# Reading a Nanobody Interface, Residue by Residue

Q: What is the target, and what does the starting design look like?

A: The target is a membrane protein from Burkholderiaceae; the sequence may cover only one domain of it.

Target sequence: MPLRSLLRRAANCALAGAIGLAAAPAFARPGIDGVRFDPARTVRYQCDEGKQLTVRYFNSTDNQIAILRLDGKPLLFVSVLTGSGARYAHGAHLWITKGDEGMLEDLTKGENAPPVYANCRAVK

The binder is a nanobody, numbered straight along its chain.

Starting design: QVQLVESGGGLVQAGGSLRLSCTASGYTFSDDTMAWYRQAPGKERELVAAIIGEDYKAYADSVKGRFTISRDNTKNTVSLQMDSLKPEDTAVYYCNARGEFYRTVAHYKFWGQGTQVTVSS

Structure prediction before any mutation:
């Protein structure tokens, strides 16, 4: 019995090429005058009103910063000394965290305005 | 129970200086956010300066280089040094504190009664 390996028409599946061999983005080392940061720690937060916020934390021995994307712009927030939790500032914006919770305040908003991002919780 | 009391307002001629102080009671603000806001008649209350944590400072563009915010945690006091005063700086100045992170309701913001600053031409 001939074994016809059969024909699969082979489905010329070949092919298909994947095209997307995306070039890896070029990674410049983040550095500012000799300050070197560890790789970013990315945290996604789910906040009130269906809002989401992604924060990238960068640390070195003596420096901590966070990158928040607000209104389509990445903004650098610097760590500010605090008694508990963590506090980061950019201009009049204040990102406050403790444990897996956070909130973003805008100090320029009216005296009765709620936080811009309220009751944020880290998502795993 | 928390009280913020402003002092140091008054009448001064343009080009002059004033120093405002705000002392808290019933609340310890060692590294909380403290701020000064002002409100001129018929206008909304606007941020003047904030001190965040120990020494991070933010200023409205209209006062940069003229006003300096500072805090003294041993006296539970935040101050605003106002130099080169202009008539448009005339307003009621309010001290503000933002309380503990764990409070997410409206009372996490505390306000003083205000102190009048009047800058004459």

Both the structures and the effects on binding described here are computed, and no experiment has yet tested them.

In the starting model, binder residues Ile52 and Tyr56 lie against a greasy strand surface on the target: Val78, Val80, Ala89, Leu94 and the nearby Leu107. Asp31 and Asp32 sit by the target's Thr82 and Arg87, with Asp32 forming a salt bridge to Arg87. In the third loop, Arg98 pairs with the target's Glu105, Phe101 covers Ile96 and Lys98, and the Lys109 side chain hydrogen-bonds to the backbone of Glu111 and Ala113. This design is the first baseline; an edited design replaces it only when it is predicted to do better.

## 1. Asp32 and Arg98

Q: The first step makes two edits, aspartate 32 to glutamine and arginine 98 to tryptophan. How does the pair fare?

A: Predicted affinity decreases, so the baseline stays. Before the edits, Asp32 pairs with the target's Arg87, while Arg98 pairs with Glu105 and rests on Leu107. Neither Gln32 nor Trp98 carries a charge, so losing both salt bridges may be the cost. The model gives no reliable placement for the new side chains, and the two effects cannot be separated.

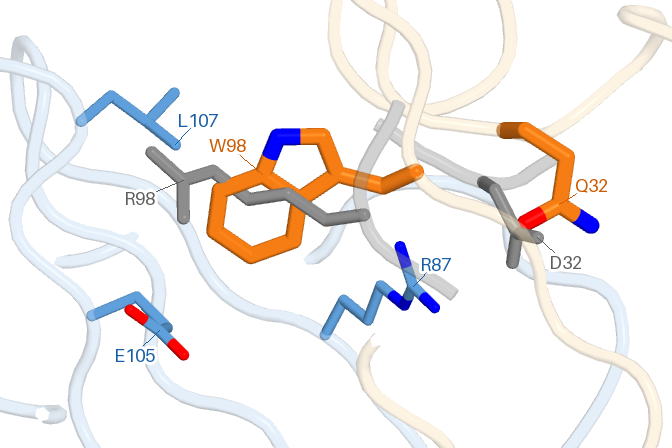
Close-up of arginine 98 to tryptophan and aspartate 32 to glutamine near target residues Arg87, Glu105 and Leu107, with the old side chain gray, the new one orange and the target blue. Each close-up shows one of several predicted models, with close polar atoms joined by dashes; the text goes by what most predictions agree on, which may be fewer bonds.

## 2. Tyr56 and Lys109

Q: What happens when tyrosine 56 becomes glutamine and lysine 109 becomes asparagine?

A: The double edit ranks lower in the predictions, and the baseline is kept. Tyr56 lies over the target's Val78, Val80 and Ala89, and its side chain hydrogen-bonds to the backbone of Gly91. Glutamine is polar and has no aromatic ring, so it probably suits that greasy surface less well. Lys109 reaches the backbone of Glu111 and Ala113, and the shorter asparagine may not. The new contacts are not modelled reliably, so the blame stays shared.

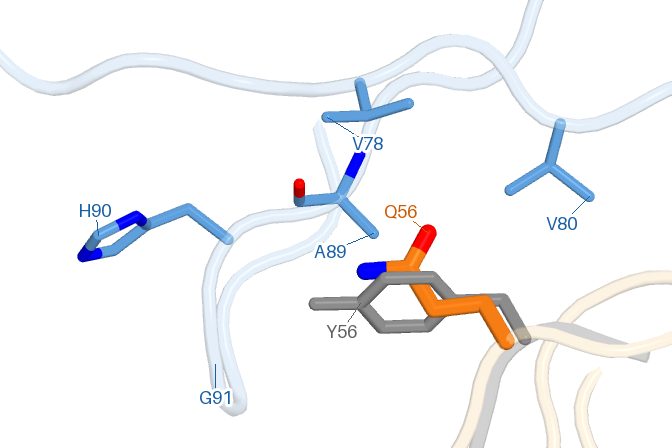
Close-up of tyrosine 56 to glutamine, with target residues Val78, Val80, Ala89, His90 and Gly91.

## 3. Tyr56 and Tyr108

Q: Now tyrosine 56 changes to asparagine and tyrosine 108 to methionine. Does this pair help?

A: It scores below the baseline in the modelling and is set aside. Tyr56 has the same role as before, and asparagine is again small and polar where the target offers Val78, Val80 and Ala89, a likely mismatch. Tyr108 rests against the target's Glu105; what methionine does there is unclear, because no dependable pose emerges.

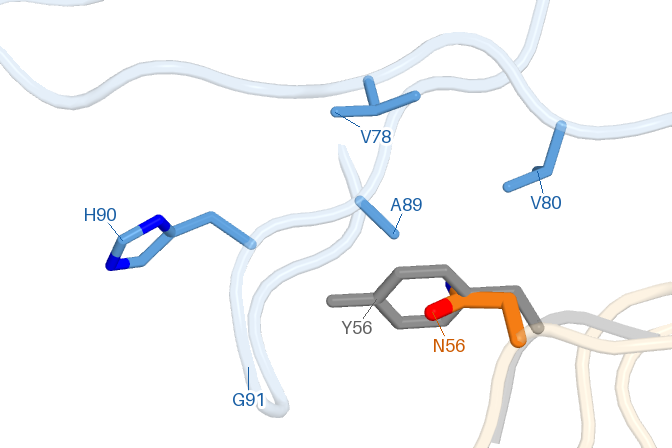
Close-up of tyrosine 56 to asparagine, with target residues Val78, Val80, Ala89, His90 and Gly91.

## 4. Asp31 and Tyr102

Q: This step pairs aspartate 31 to threonine with tyrosine 102 to aspartate. Where does it land?

A: It is predicted to bind better than the baseline and becomes the new one. Thr31 still touches the target's Thr82, adds Leu81, and keeps the hydrogen bond from its backbone to Arg87. An uncharged side chain plausibly sits more easily beside Leu81. Tyr102 only grazes Lys98 beforehand, and Asp102 makes no lasting contact. Elsewhere, Glu100 now hydrogen-bonds to the backbone of Gly83, though Tyr108 lets go of Glu105. Which edit matters more is unknown.

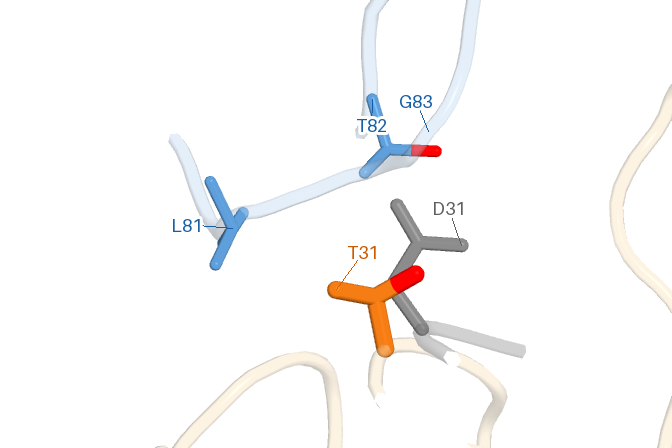
Close-up of aspartate 31 to threonine, with target residues Leu81, Thr82 and Gly83.

## 5. Asp32 and Thr33

Q: Next come aspartate 32 to alanine and threonine 33 to valine. What do they do together?

A: Predicted affinity increases, and the pair is carried forward. In the current baseline Asp32 has only a marginal contact with the target's Arg87, so little is left to lose when Ala32 makes none. Position 33 moves from touching Leu94 and Leu107 to touching Arg87 and Leu94. Valine's greasier side chain probably suits Leu94, but the edits arrive together and neither can claim the gain.

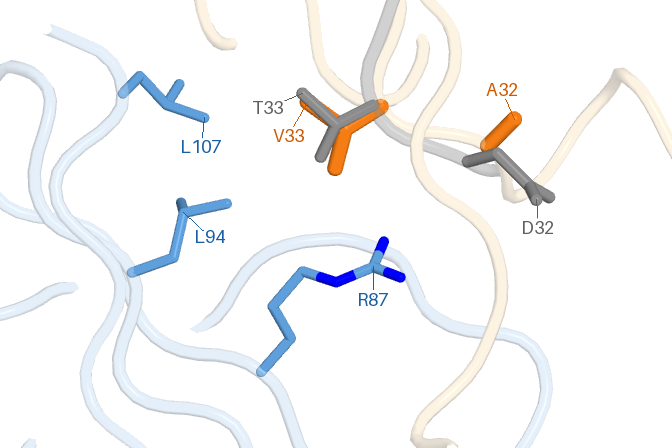
Close-up of threonine 33 to valine and aspartate 32 to alanine, with target residues Arg87, Leu94 and Leu107.

## 6. Phe101

Q: Phenylalanine 101 to tyrosine is a single edit. Does the extra hydroxyl matter?

A: Hardly: the design scores level with the baseline in the predictions, which therefore stays. Phe101 touches the target's Ile96, Lys98, Glu101 and Met103, whereas Tyr101 keeps only Met103. The contacts alone would suggest a loss, and they do not explain why the score holds steady.

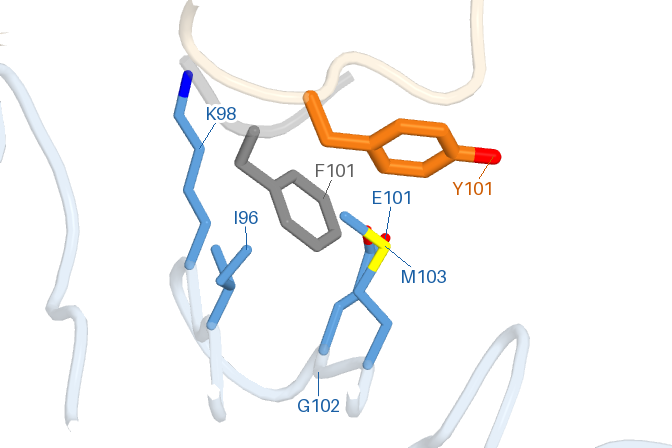
Close-up of phenylalanine 101 to tyrosine, with target residues Ile96, Lys98, Glu101, Gly102 and Met103.

## 7. Tyr56 and Arg103

Q: Tyrosine 56 changes to leucine, and arginine 103 to lysine. Can a greasy side chain stand in for the ring?

A: Not in this combination, which is predicted to bind worse; the baseline holds. Leu56 keeps Val80 but gives up Val78, Ala89 and the hydrogen bond to the Gly91 backbone. Leucine cannot form that bond, a likely part of the cost. Lys103 gains a salt bridge with the target's Glu101, yet also lies near the like-charged Arg121 of the target.

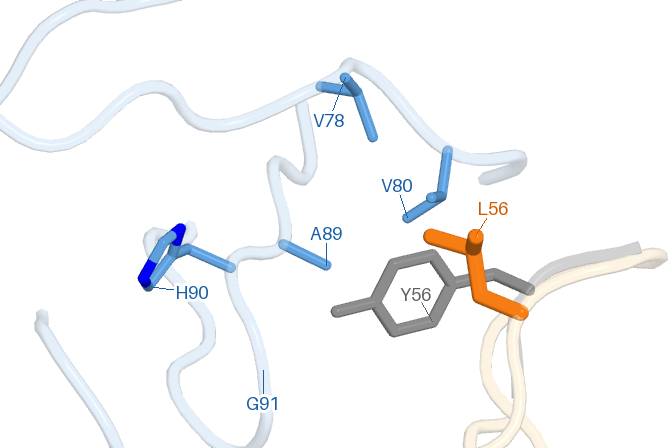
Close-up of tyrosine 56 to leucine, with target residues Val78, Val80, Ala89, His90 and Gly91.

## 8. Ser30 and Val33

Q: Here serine 30 becomes glycine and valine 33 becomes leucine. How does the larger side chain at 33 do?

A: The pair ranks lower in the modelling, so Ser30 and Val33 remain in the baseline. Position 30 grazes the target's Leu81 before and after. Leu33 trades Arg87 for Leu107 while keeping Leu94, and Ile52 loses Leu94. New polar contacts also appear, including one from Glu100 to Arg87, so the contact changes do not account for the drop.

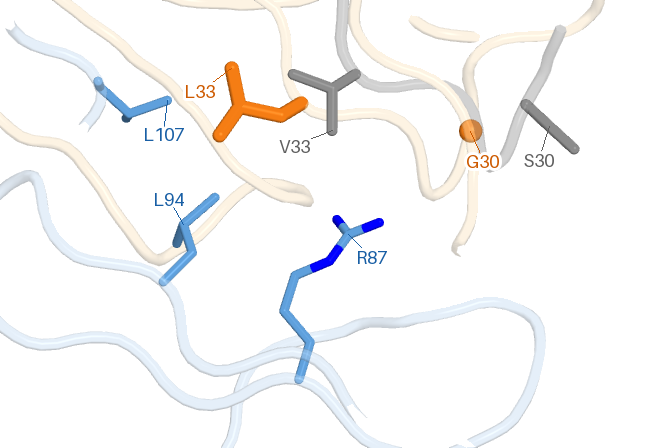
Close-up of valine 33 to leucine and serine 30 to glycine, with target residues Arg87, Leu94 and Leu107.

## 9. Ile52 and Glu100

Q: Two conservative edits follow, isoleucine 52 to leucine and glutamate 100 to aspartate. Is the interface indifferent to them?

A: No, predicted affinity decreases and the baseline is unchanged. The listed contacts survive almost intact: Leu52 still meets the target's Val80 and Leu94, and Asp100 still hydrogen-bonds to the Gly83 backbone. The contacts therefore offer no explanation, and the result cannot be assigned to either edit.

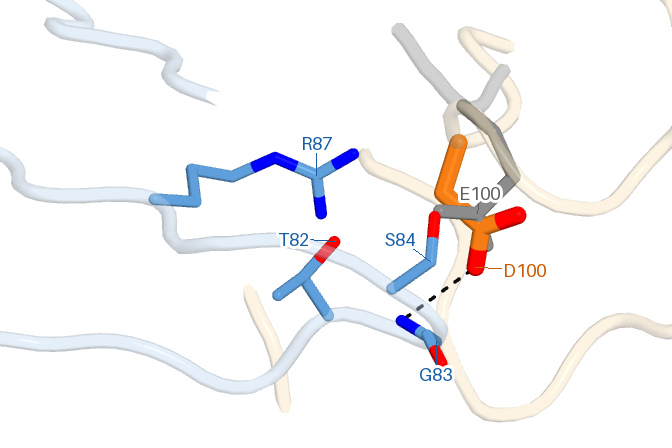
Close-up of glutamate 100 to aspartate, with target residues Thr82, Gly83, Ser84 and Arg87.

## 10. Arg98 and Lys109

Q: Arginine 98 becomes threonine while lysine 109 becomes arginine. What follows?

A: The design scores below the baseline in the predictions and goes no further. Thr98 is uncharged and loses both the salt bridge to the target's Glu105 and the contact with Leu107, a plausible source of the loss. Arg109 gives up the hydrogen bond to the Ala113 backbone and only brushes Glu111. Val33 also loses its contacts with Arg87 and Leu94, so the damage is not confined to one place.

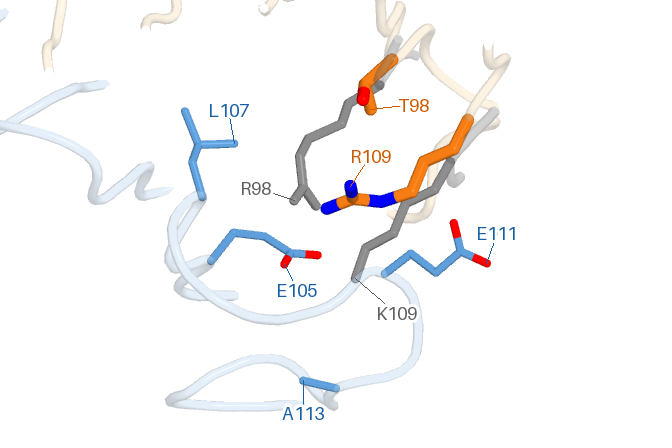
Close-up of lysine 109 to arginine and arginine 98 to threonine, with target residues Glu105, Leu107, Glu111 and Ala113.

## 11. Ile52

Q: What does isoleucine 52 to glutamate do on its own?

A: It is predicted to bind far worse, and the baseline keeps Ile52. That side chain nestles against the target's Val80 and Leu94. Glutamate brings a negative charge to a greasy spot, which is probably why it fails, although its own placement is not modelled with confidence.

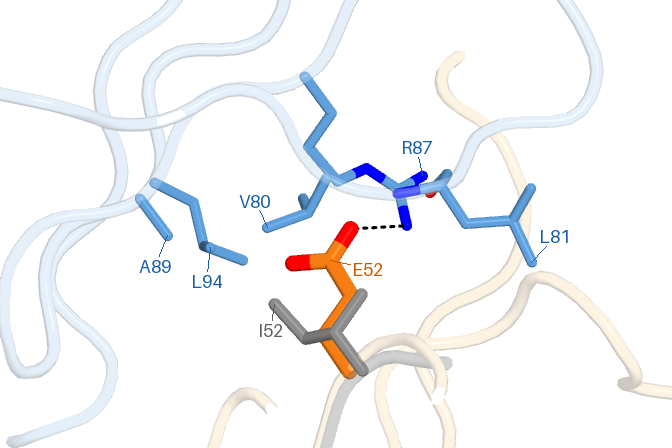
Close-up of isoleucine 52 to glutamate, with target residues Val80, Leu81, Arg87, Ala89 and Leu94.

## 12. Val33

Q: Valine 33 to phenylalanine is tried alone. Is there use for a ring here?

A: Apparently not: predicted affinity decreases, and valine stays in the baseline. Phe33 touches the target's Leu94 and Leu107 but no longer Arg87. The surface is greasy enough for phenylalanine, so its bulk may be the difficulty, though the contacts do not prove it.

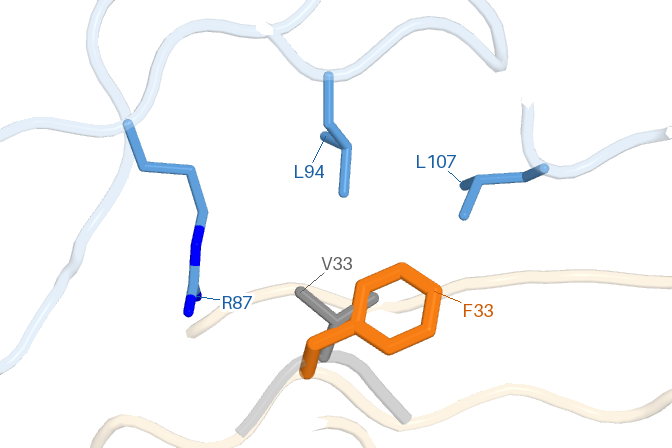
Close-up of valine 33 to phenylalanine, with target residues Arg87, Leu94 and Leu107.

## 13. Ile52 and Tyr56

Q: Isoleucine 52 and tyrosine 56 both change to leucine. How does this all-greasy pair compare?

A: It ranks lower than the baseline by prediction and is not kept. Leu52 does well on paper, reaching the target's Ala89, Leu94 and Leu107, though it leaves Val80. Leu56 retains only faint contact with Val78, Val80 and Ala89 and loses the hydrogen bond to the Gly91 backbone. The missing ring and hydroxyl at 56 probably count, but the edits are not tested apart.

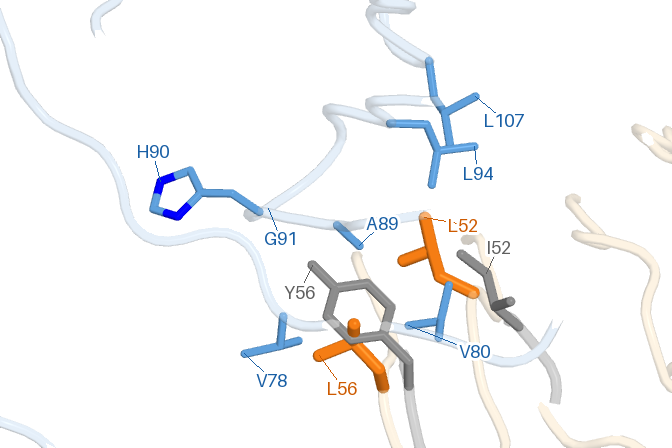
Close-up of isoleucine 52 and tyrosine 56, both to leucine, with target residues Val78, Val80, Ala89, His90, Gly91, Leu94 and Leu107.

## 14. Phe101

Q: Phenylalanine 101 changes to arginine, with nothing else altered. What does the charge bring?

A: The design is predicted to bind better and becomes the new baseline. Surprisingly, the Arg101 side chain makes no listed contact; the residue's backbone hydrogen-bonds to the target's Lys98, and the old contacts with Ile96, Lys98, Glu101 and Met103 go. Neighbours take over: Glu100 forms a salt bridge with Lys98, and Val105 meets Ile96 and Thr97. The gain may come from this rearrangement of the loop rather than from the arginine side chain itself.

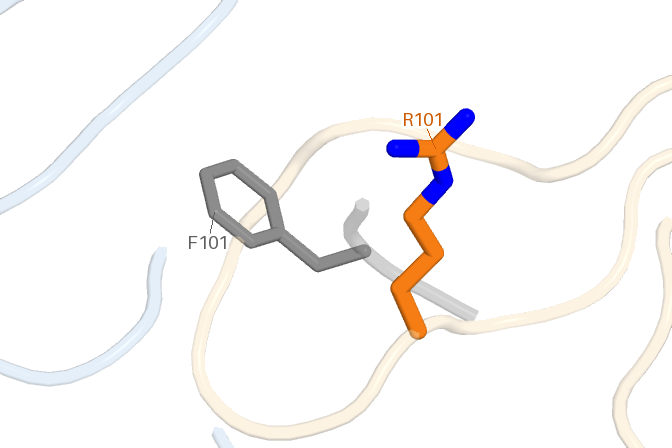
Close-up of phenylalanine 101 to arginine, with the old binder laid onto the new pose and no target residue close enough to be drawn.

## 15. Gly53

Q: Glycine 53 to tyrosine adds a large side chain beside Leu81. Does the extra surface pay?

A: It does not; the edit scores below the baseline in the modelling, so Gly53 stays. Tyr53 does settle against the target's Leu81, which Gly53 merely skims. Meanwhile Thr31 loses its touch on Gly83, so the bulky newcomer may be disturbing its neighbour.

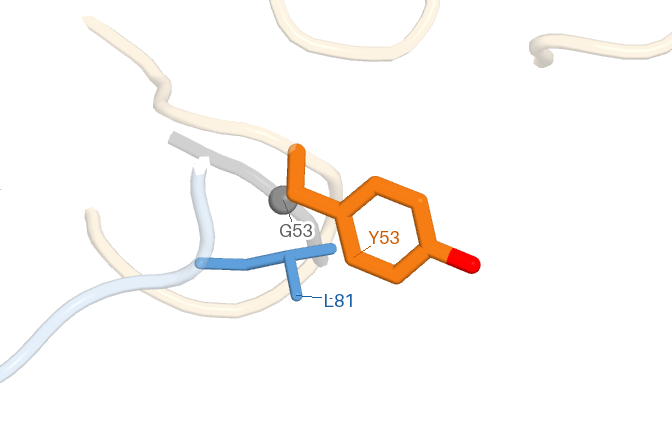
Close-up of glycine 53 to tyrosine, with target residue Leu81.

## 16. Gly53 and Arg101

Q: Glycine 53 becomes serine and arginine 101 becomes tyrosine. What does an aromatic ring at 101 do in this setting?

A: Together the edits are predicted to bind far worse, and the baseline stands. Tyr101 recovers contact with the target's Ile96, Lys98 and Met103, but Glu100 loses its salt bridge to Lys98 and its hydrogen bond to Thr82, and Val105 leaves Ile96. Losing that charge pairing is a likely cost. Ser53 makes no lasting contact, and its share of the drop is unknown.

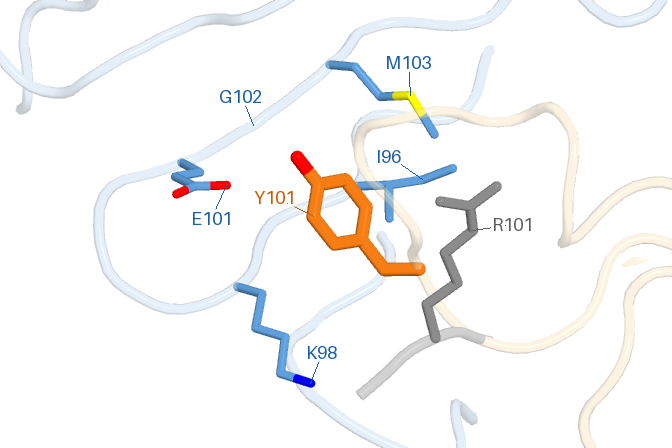
Close-up of arginine 101 to tyrosine, with the old binder laid onto the new pose and target residues Ile96, Lys98, Glu101, Gly102 and Met103.

## The final design

Q: Which design ends up on top?

A: The best is the one from step 14, carrying Thr31, Ala32, Val33, Arg101 and Asp102. It ranks far above the starting design in the predictions, with a confidently modelled interface.

Final design: QVQLVESGGGLVQAGGSLRLSCTASGYTFSTAVMAWYRQAPGKERELVAAIIGEDYKAYADSVKGRFTISRDNTKNTVSLQMDSLKPEDTAVYYCNARGERDRTVAHYKFWGQGTQVTVSS

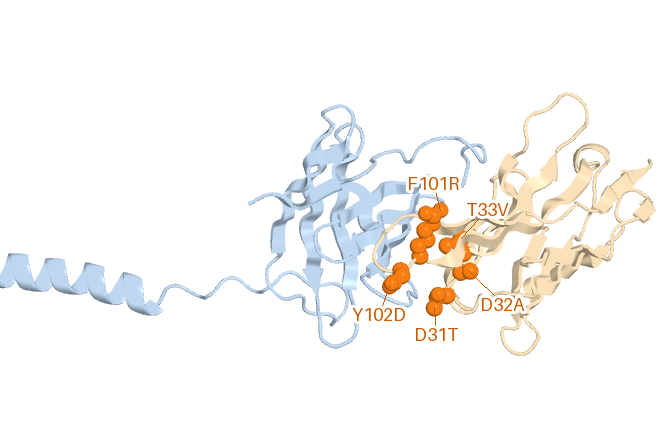
The whole final complex, with the target pale blue, the binder pale orange and the side chains that differ from the start shown as orange spheres.

## What this target wants

Q: What do the predictions favor in a binder for this target?

A: They favor a greasy centre framed by matched charges. At 52, isoleucine suits Val80 and Leu94; glutamate alone is strongly disfavored, and leucine does poorly in both pairs that include it. At 56, tyrosine offers a ring for Val78, Val80 and Ala89 and a hydrogen bond to the Gly91 backbone. Glutamine, asparagine and leucine all fare worse there, though always alongside another edit. At 33, valine looks better than phenylalanine, and probably better than leucine.

Around that centre, the target's Glu105 calls for a positive partner. Arg98 supplies it, and both uncharged replacements sit in losing pairs. Lys109 also appears worth keeping, with the same caution. Across the interface, Glu100 answers the target's Lys98, helped by a loop in which arginine at 101 outperforms phenylalanine. Threonine at 31 and alanine at 32 belong to favored pairs, so their separate worth is unsettled.

What to avoid is a charge against the greasy strands, bulk at 33 or 53, and the assumption that more contacts mean stronger binding: several edits gain contacts and are still predicted to bind worse.